Designing a minibinder against Lsr2

The target is the Lsr2 protein: MARKVITVLTDDLDGGKADRTVEFSLDGVAYTIDVSDENAGVLRKALDPYINAGRRMGRGAAEAPRGARRTTRPSTSGMDREQNRAIREWAAKNGFEISERGRIPVSVVEAYKNR

The starting binder: SEAARRRYRRIRRAHRRQMLISAEEAREVRREMRREGDSEEDIRYLTELIEVFRELARLYEKYEREGGLSERERARLWRLKRRARRLAREALGQ

Predicted starting complex, target first:
């Protein structure tokens, strides 16, 4: 018999199989959920009127109340800044609480490397 | 409302059930790998994956029973989910 594909992610809404992790935020609070493609579509469809009426900002820029989101950036070079941004985005998607300023915790960096 | 609490309990029970099913399926795959002489490293990753599924099942059981998890337990739940994904990639190519 062919080898089974083992279900690893479960859909946070119904306990079934999940296909992806979706990130969203509302009123400055970020969330991640694991969902099936079906439930991701349901979420997308529910949000479509608001997305169409709204103004698209940049990724993660919805709560940058002024252009000062960089005032607390790490002291590393610009190349490290891009890497650190990727780590922070990943960490937010995966339920880590990290600040927008200061150094990224070593535990988070190790988790990112081991994703 | 009582209806909402019953719905959430059913959902958490479904999560737990799936993790137990996944653990059993992974044990079946591990038995096949052992019969076929697959690498000890892959068998070790799969063994870790089985334990992670069991830990997730225990957390979902607690979640169902108590109606919630502490902040530390929610963080552990998410870490275990990510670890399961990594282990499945290593052991199974998923």
């Amino acid at each position: 018999m062919a080898r089974k594909v083992i279900t690893v992610l479960t859909d946070d809404l119904d306990g079934g199989k999940a296909d992806r992790t979706v990130e969203f935020s509302l009123d400055g609070v970020a969330y991640t959920i694991d969902v099936s493609d079906e439930n991701a579509g349901v979420l997308r469809k529910a949000l479509d009127p608001y997305i169409n009426a709204g103004r698209r900002m940049g990724r993660g820029a919805a709560e940058a109340p002024r252009g000062a989101r960089r005032t607390t950036r790490p002291s590393t070079s610009g190349m490290d800044r891009e890497q650190n941004r990727a780590i922070r985005e990943w960490a937010a998607k995966n339920g880590f609480e990290i600040s927008e300023r200061g150094r990224i915790p070593v535990s988070v960096v190790e988790a990112y490397k081991n994703r | 409302s009582e209806a909402a609490r019953r719905r959430y309990r059913r959902i958490r029970r479904a999560h737990r059930r799936q993790m137990l099913i996944s653990a059993e399926e992974a044990r079946e795959v591990r038995r096949e790998m052992r019969r076929e002489g697959d690498s000890e490293e892959d068998i070790r990753y799969l063994t870790e994956l089985i334990e992670v599924f069991r830990e997730l099942a225990r957390l979902y059981e607690k979640y169902e029973r108590e109606g919630g998890l502490s902040e530390r337990e929610r963080a552990r739940l998410w870490r275990l989910k990510r670890r399961a994904r990594r282990l499945a990639r290593e052991a199974l190519g998923q």

All structures and binding outcomes here are computed rather than measured.

Variant 1. The parent, meaning the best design so far, is initially the starting binder. Its V29 rests against target R3, while E71 has no steady contact. What do V29E and E71D do together? Result: Predicted affinity falls sharply, and the model cannot place the binder reliably. Neither replacement can be blamed individually, and the parent stays.

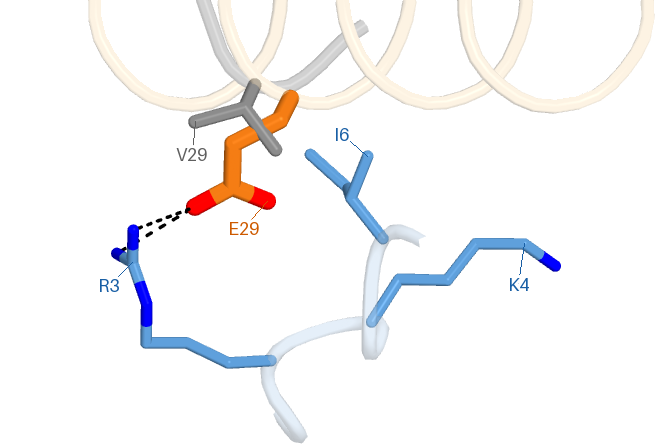
V29E near target R3, K4 and I6, with the old side chain gray, the new one orange and target residues blue. The close-ups each come from a single predicted structure, whose polar contacts are dashed; the discussion ignores those that don't recur across predictions.

Variant 2. Binder L46, in helix 2, makes no lasting target contact. How does L46V fare? Result: Predicted affinity is essentially unchanged, so the parent stays. Valine also sits clear of the target, which probably explains the tolerance. Elsewhere, binder M33 reaches target R3, and binder Q94 takes over from L92 in packing against target I6.

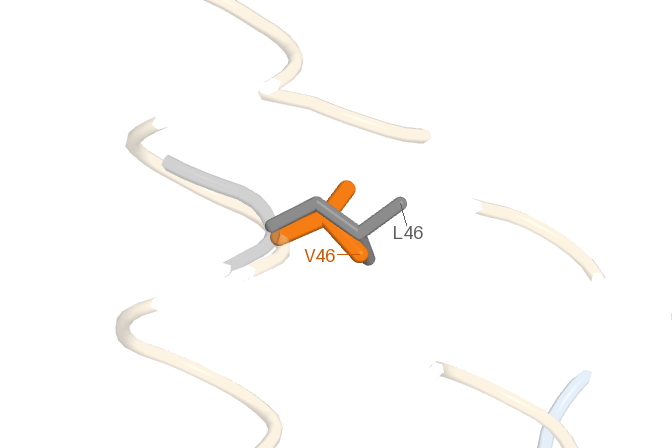
L46V, with no target residue close enough to draw.

Variant 3. In binder helix 3, R82 grazes target W90 and L92 lies against target I6. What follows from R82E with L92E? Result: The pair brings a predicted loss and an uncertain pose, and is dropped. A carboxylate may suit the nonpolar I6 poorly, but the charge reversal at 82 could also contribute.

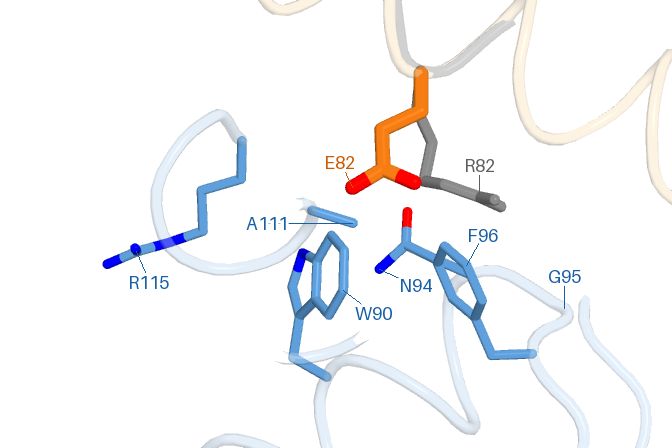
R82E overlaid on the parent's pose, near target W90, F96 and R115.

Variant 4. Binder A14, in helix 1, sits against target G15. What is the effect of A14V? Result: The prediction hardly moves, and alanine stays. Valine makes the same contact, so there seems to be room for its extra methyl groups but no reward.

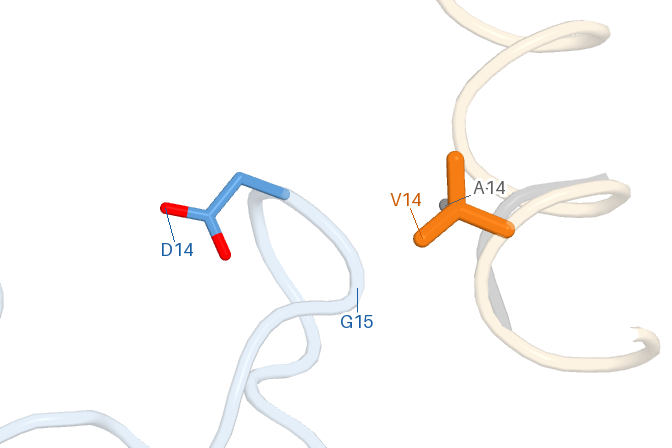
A14V beside target D14 and G15.

Variant 5. Binder F53, in helix 2, lies against target I6 and V8. How does F53M compare? Result: The predicted loss is large, with no dependable pose, and F53 stays. Both side chains are hydrophobic, so the broad, rigid ring probably covers these branched residues, or supports the binder's fold, in a way flexible methionine cannot.

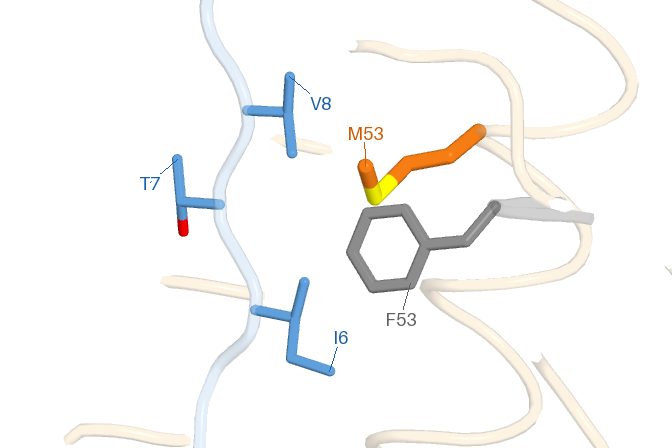
F53M near target I6, T7 and V8.

Variant 6. Binder H15, in helix 1, hydrogen-bonds to target T10 and the D11 backbone, and presses against T10, D12 and G15. What does H15Q do? Result: Predicted affinity rises greatly, and this variant becomes the parent. Glutamine keeps both hydrogen bonds and adds one to target D12. Its flexible amide, both donor and acceptor, probably fits this polar loop better than a ring does. Binder R12 also bonds to the target D12 backbone and binder K81 meets target L9, while binder W78 leaves target I33 and D34.

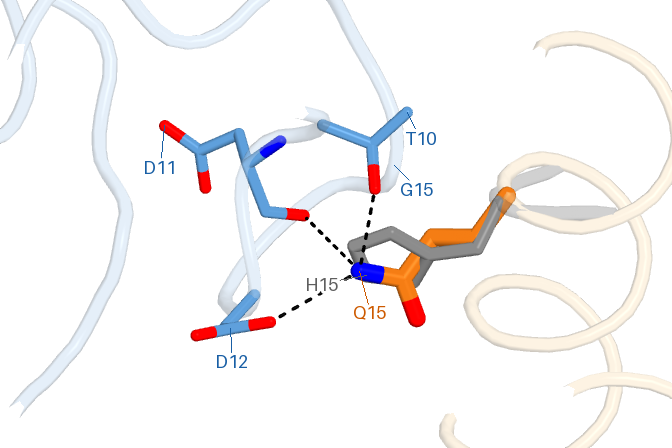
H15Q, with the old binder overlaid on the new pose, beside target T10, D11, D12 and G15.

Variant 7. Binder W78 now only brushes target T32, and its helix 3 neighbor R79 has no stable contact. What happens with W78Y and R79D? Result: There is no appreciable predicted change, and neither is kept. Tyrosine brushes T32 too and aspartate finds no partner, suggesting that both positions are peripheral.

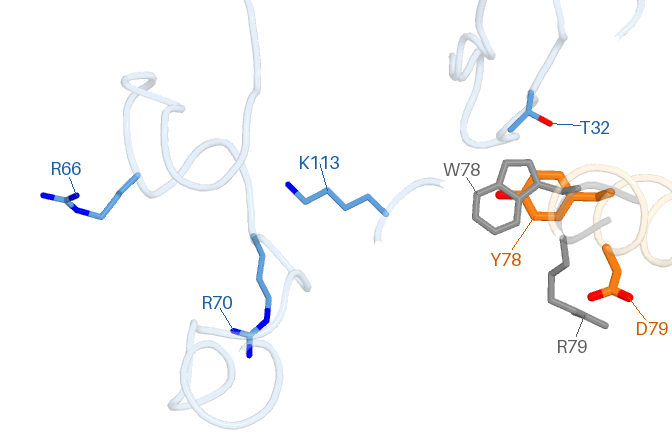
W78Y and R79D with target T32, R66, R70 and K113.

Variant 8. In this parent, binder V29 of helix 1 lightly touches target I6. How does V29E fare alone? Result: Predicted affinity falls, so valine stays. Glutamate lies against target R3 without forming a salt bridge, and binder R85 gains a hydrogen bond to target T21. These contacts do not explain the loss, though a small nonpolar residue may simply fit better near I6.

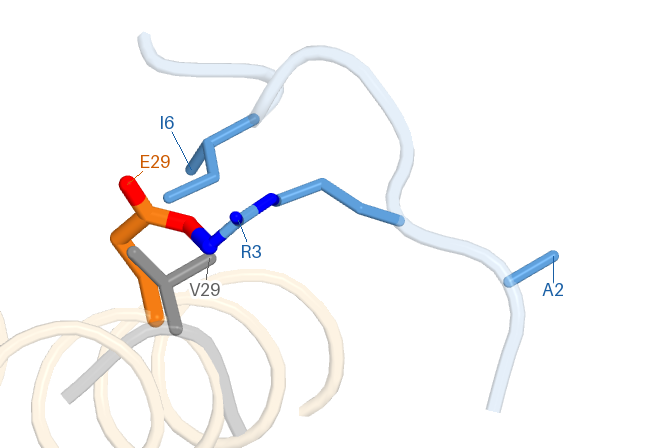
V29E near target A2, R3 and I6.

Variant 9. Binder I11, in helix 1, rests on target L13 and D14, while binder V29 skims target I6. What comes of I11M with V29H? Result: A predicted loss leaves the parent in place. Methionine keeps both contacts, histidine makes no steady one, and binder R85 again bonds to target T21. Given variant 8, losing valine is a plausible cause, although I11M may share the blame.

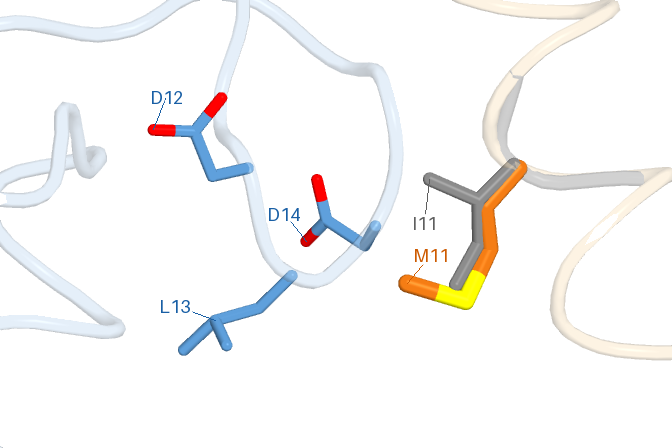
I11M, with the old binder overlaid on the new pose, beside target D12, L13 and D14.

Variant 10. Binder I11 contacts target L13 and D14, and M19, further along helix 1, grazes target T7, V8 and T10. What do I11R and M19L do? Result: Predicted affinity drops, and both are discarded. Arginine touches L13 and bonds to its backbone but loses D14, while leucine contacts only T10. The pose shifts, and binder K81 leaves target L9. Either replacement could be disturbing the fit.

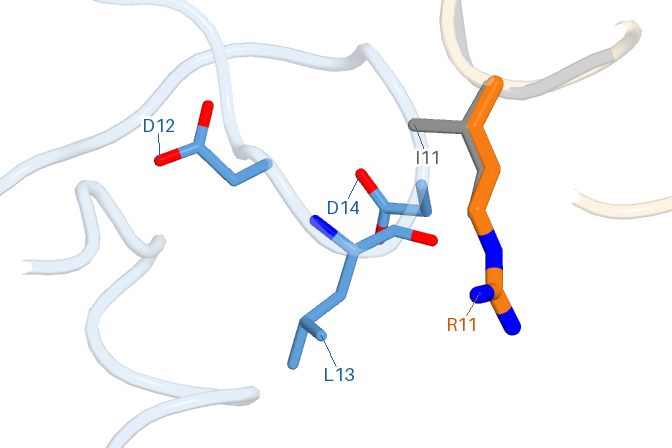
I11R, with the old binder overlaid on the new pose, near target D12, L13 and D14.

Variant 11. Binder Q18, in helix 1, lies against target T7 and T10, and binder R86 brushes target N114 and R115. How do Q18A and R86K fare? Result: Predicted affinity holds level, and the parent stays. Alanine just reaches T10, lysine has no steady contact, and binder E25 stops packing against target K4. Apparently neither original side chain contributes much.

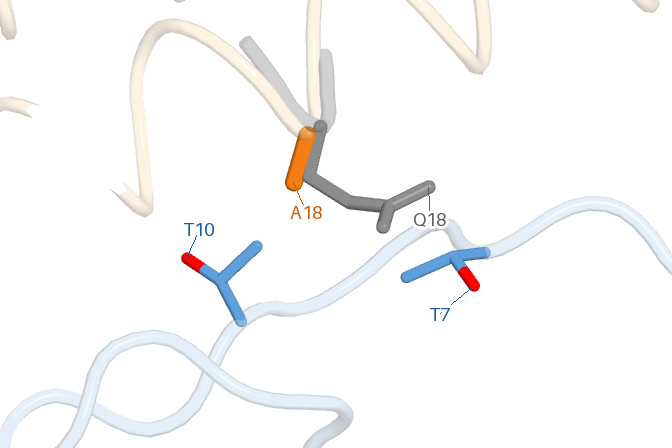
Q18A beside target T7 and T10.

Variant 12. Binder R7, early in helix 1, makes glancing contact with target L13. What is the effect of R7N? Result: The prediction stays about the same, so arginine remains. The shorter asparagine loses the contact and the pose shifts, suggesting that this light touch matters little.

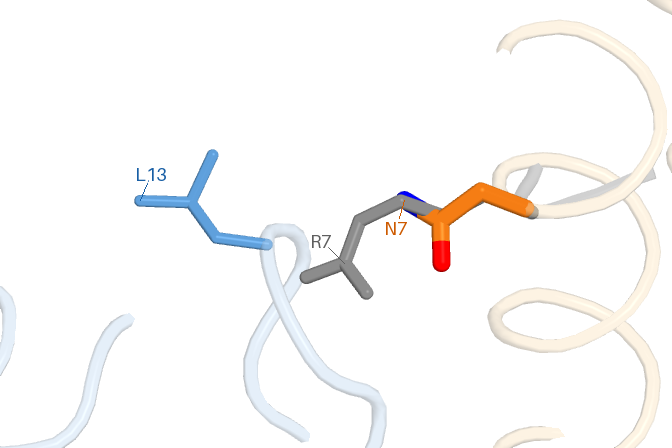
R7N near target L13.

Variant 13. Binder M19 lightly touches target T7, V8 and T10. What does M19I do? Result: A large predicted loss follows, with no reliable pose, and methionine stays. Isoleucine branches close to the backbone and may crowd the target or strain the helix. The leucine in variant 10 is branched too, so this site may need a slender, flexible chain.

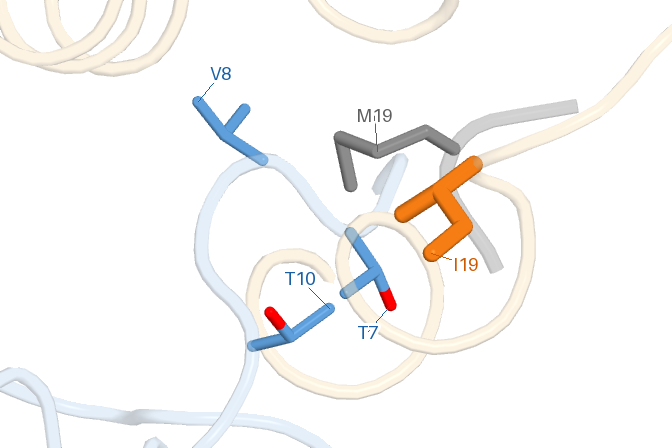
M19I overlaid on the parent's pose, beside target T7, V8 and T10.

Variant 14. Binder E25, in helix 1, lies against target K4 and I6, while binder E71 has no lasting contact. What follows from E25Q with E71D? Result: Predicted affinity is little changed, and neither is carried forward. Glutamine keeps I6 but loses K4, and aspartate stays unengaged. The charge at 25 therefore seems dispensable.

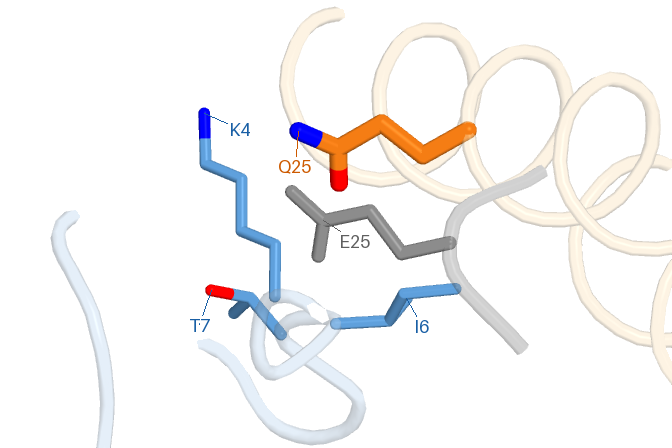
E25Q near target K4, I6 and T7.

Variant 15. In binder helix 1, S22 hydrogen-bonds to the target T7 backbone and A26 skims target I6. How do S22K and A26V fare? Result: Predicted affinity falls steeply, and the parent stays. Lysine keeps the backbone bond, adds another to T7 and lies against I6 and T7, while valine meets I6. But the pose shifts: binder W78 gains target T21, I33 and D34, while binder A14, Q15 and Q18 lose their packing against target G15, T10 and T7, respectively. Added bulk at either position may lever helix 1 out of place.

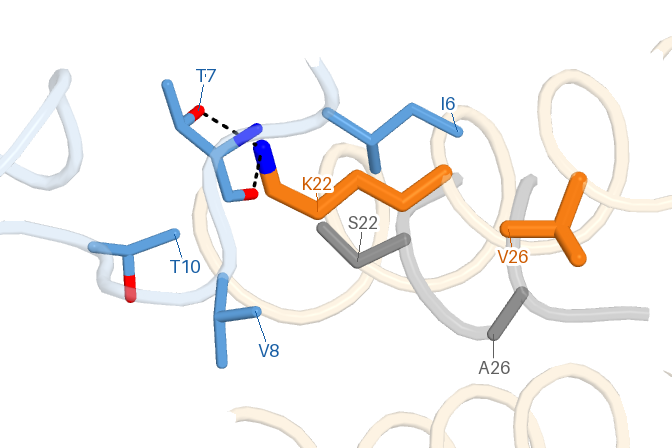
S22K and A26V with target I6, T7, V8 and T10.

Variant 16. Binder I21, in helix 1, has no consistent target contact. What does I21K do? Result: No real predicted gain or loss appears, and isoleucine stays. Lysine makes no contact either, so this position probably faces solvent, where charge is easily accommodated.

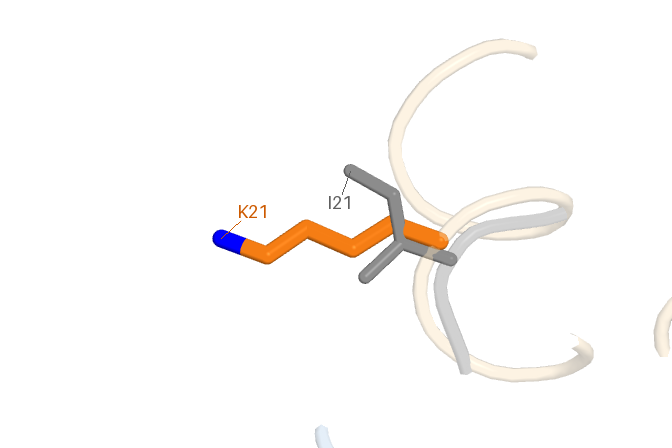
I21K, with no target residue near enough to draw.

Variant 17. Binder Q18 rests against target T7 and T10, and L56, in helix 2, has no steady contact. What comes of Q18L with L56M? Result: The pair gives a predicted gain and becomes the parent. Leucine keeps both threonines and reaches target G16, while M56 grazes target V8. Binder M19 now sits firmly against target T7, V8 and T10. Better nonpolar packing is the likely reason, though neither replacement can be credited alone.

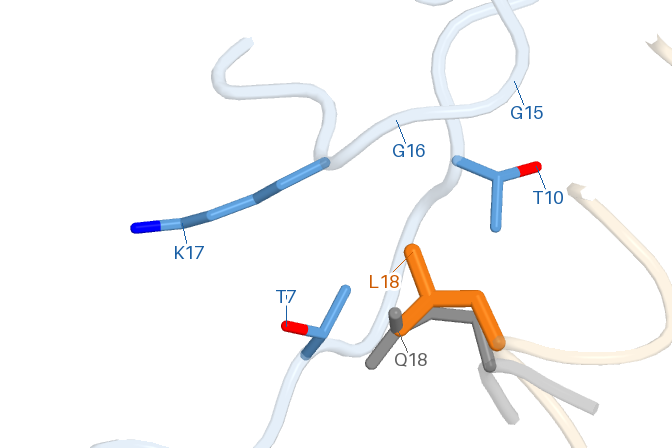
Q18L beside target T7, T10, G15, G16 and K17.

Variant 18. Binder I11 still contacts target L13 and D14. How does I11V compare? Result: Predicted affinity is about equal, so isoleucine stays. Valine keeps both contacts, suggesting that the extra carbon is unnecessary. Binder E25 also forms a salt bridge with target K4, without evident benefit.

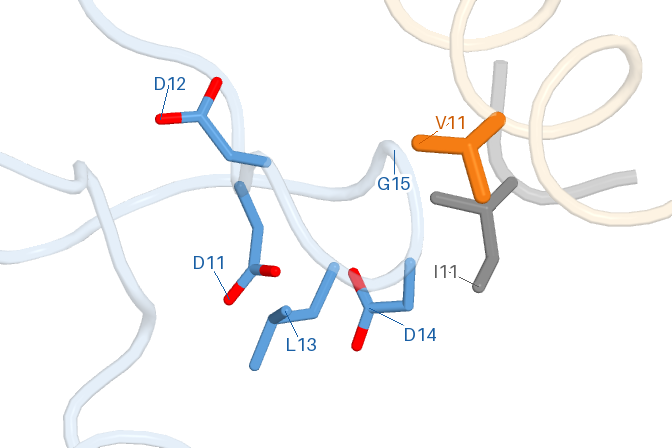
I11V near target D12, L13, D14 and G15.

The best design is variant 17, which carries H15Q, Q18L and L56M and has a confidently modelled interface and a large predicted gain over the start: SEAARRRYRRIRRAQRRLMLISAEEAREVRREMRREGDSEEDIRYLTELIEVFREMARLYEKYEREGGLSERERARLWRLKRRARRLAREALGQ

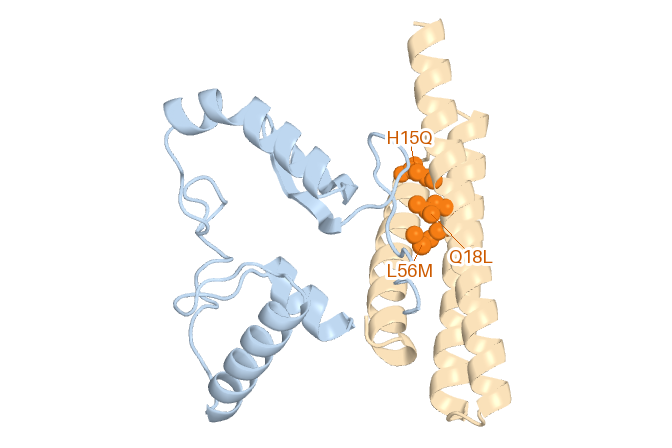
The final complex, with the target pale blue, the binder pale orange and side chains that differ from the start as orange spheres.

The predictions favor a binder that follows the target's N-terminal stretch, from R3 to G16. Target I6 and V8 are best served by nonpolar partners, especially an aromatic ring at binder 53, with L92 also against I6. Target T7, V8 and T10 suit an unbranched methionine at binder 19, supported by leucine at 18 and methionine at 56 as a pair. The polar T10–D12 segment favors a hydrogen-bonding glutamine at binder 15, the clearest single improvement, and isoleucine or valine at binder 11 covers target L13 and D14. In the final model, binder S22 and Q94 bond to the target backbone at T7 and I6, binder Y60 bonds to target T10, and binder K81 forms a salt bridge with target D34.

The predictions argue against branching at binder 19, methionine at 53, glutamate in place of valine at 29, enlarging 22 and 26 together, and acidifying 82 and 92 together. Peripheral binder positions such as 7, 21, 46, 78 and 79 tolerate the replacements tried but offer no predicted gain.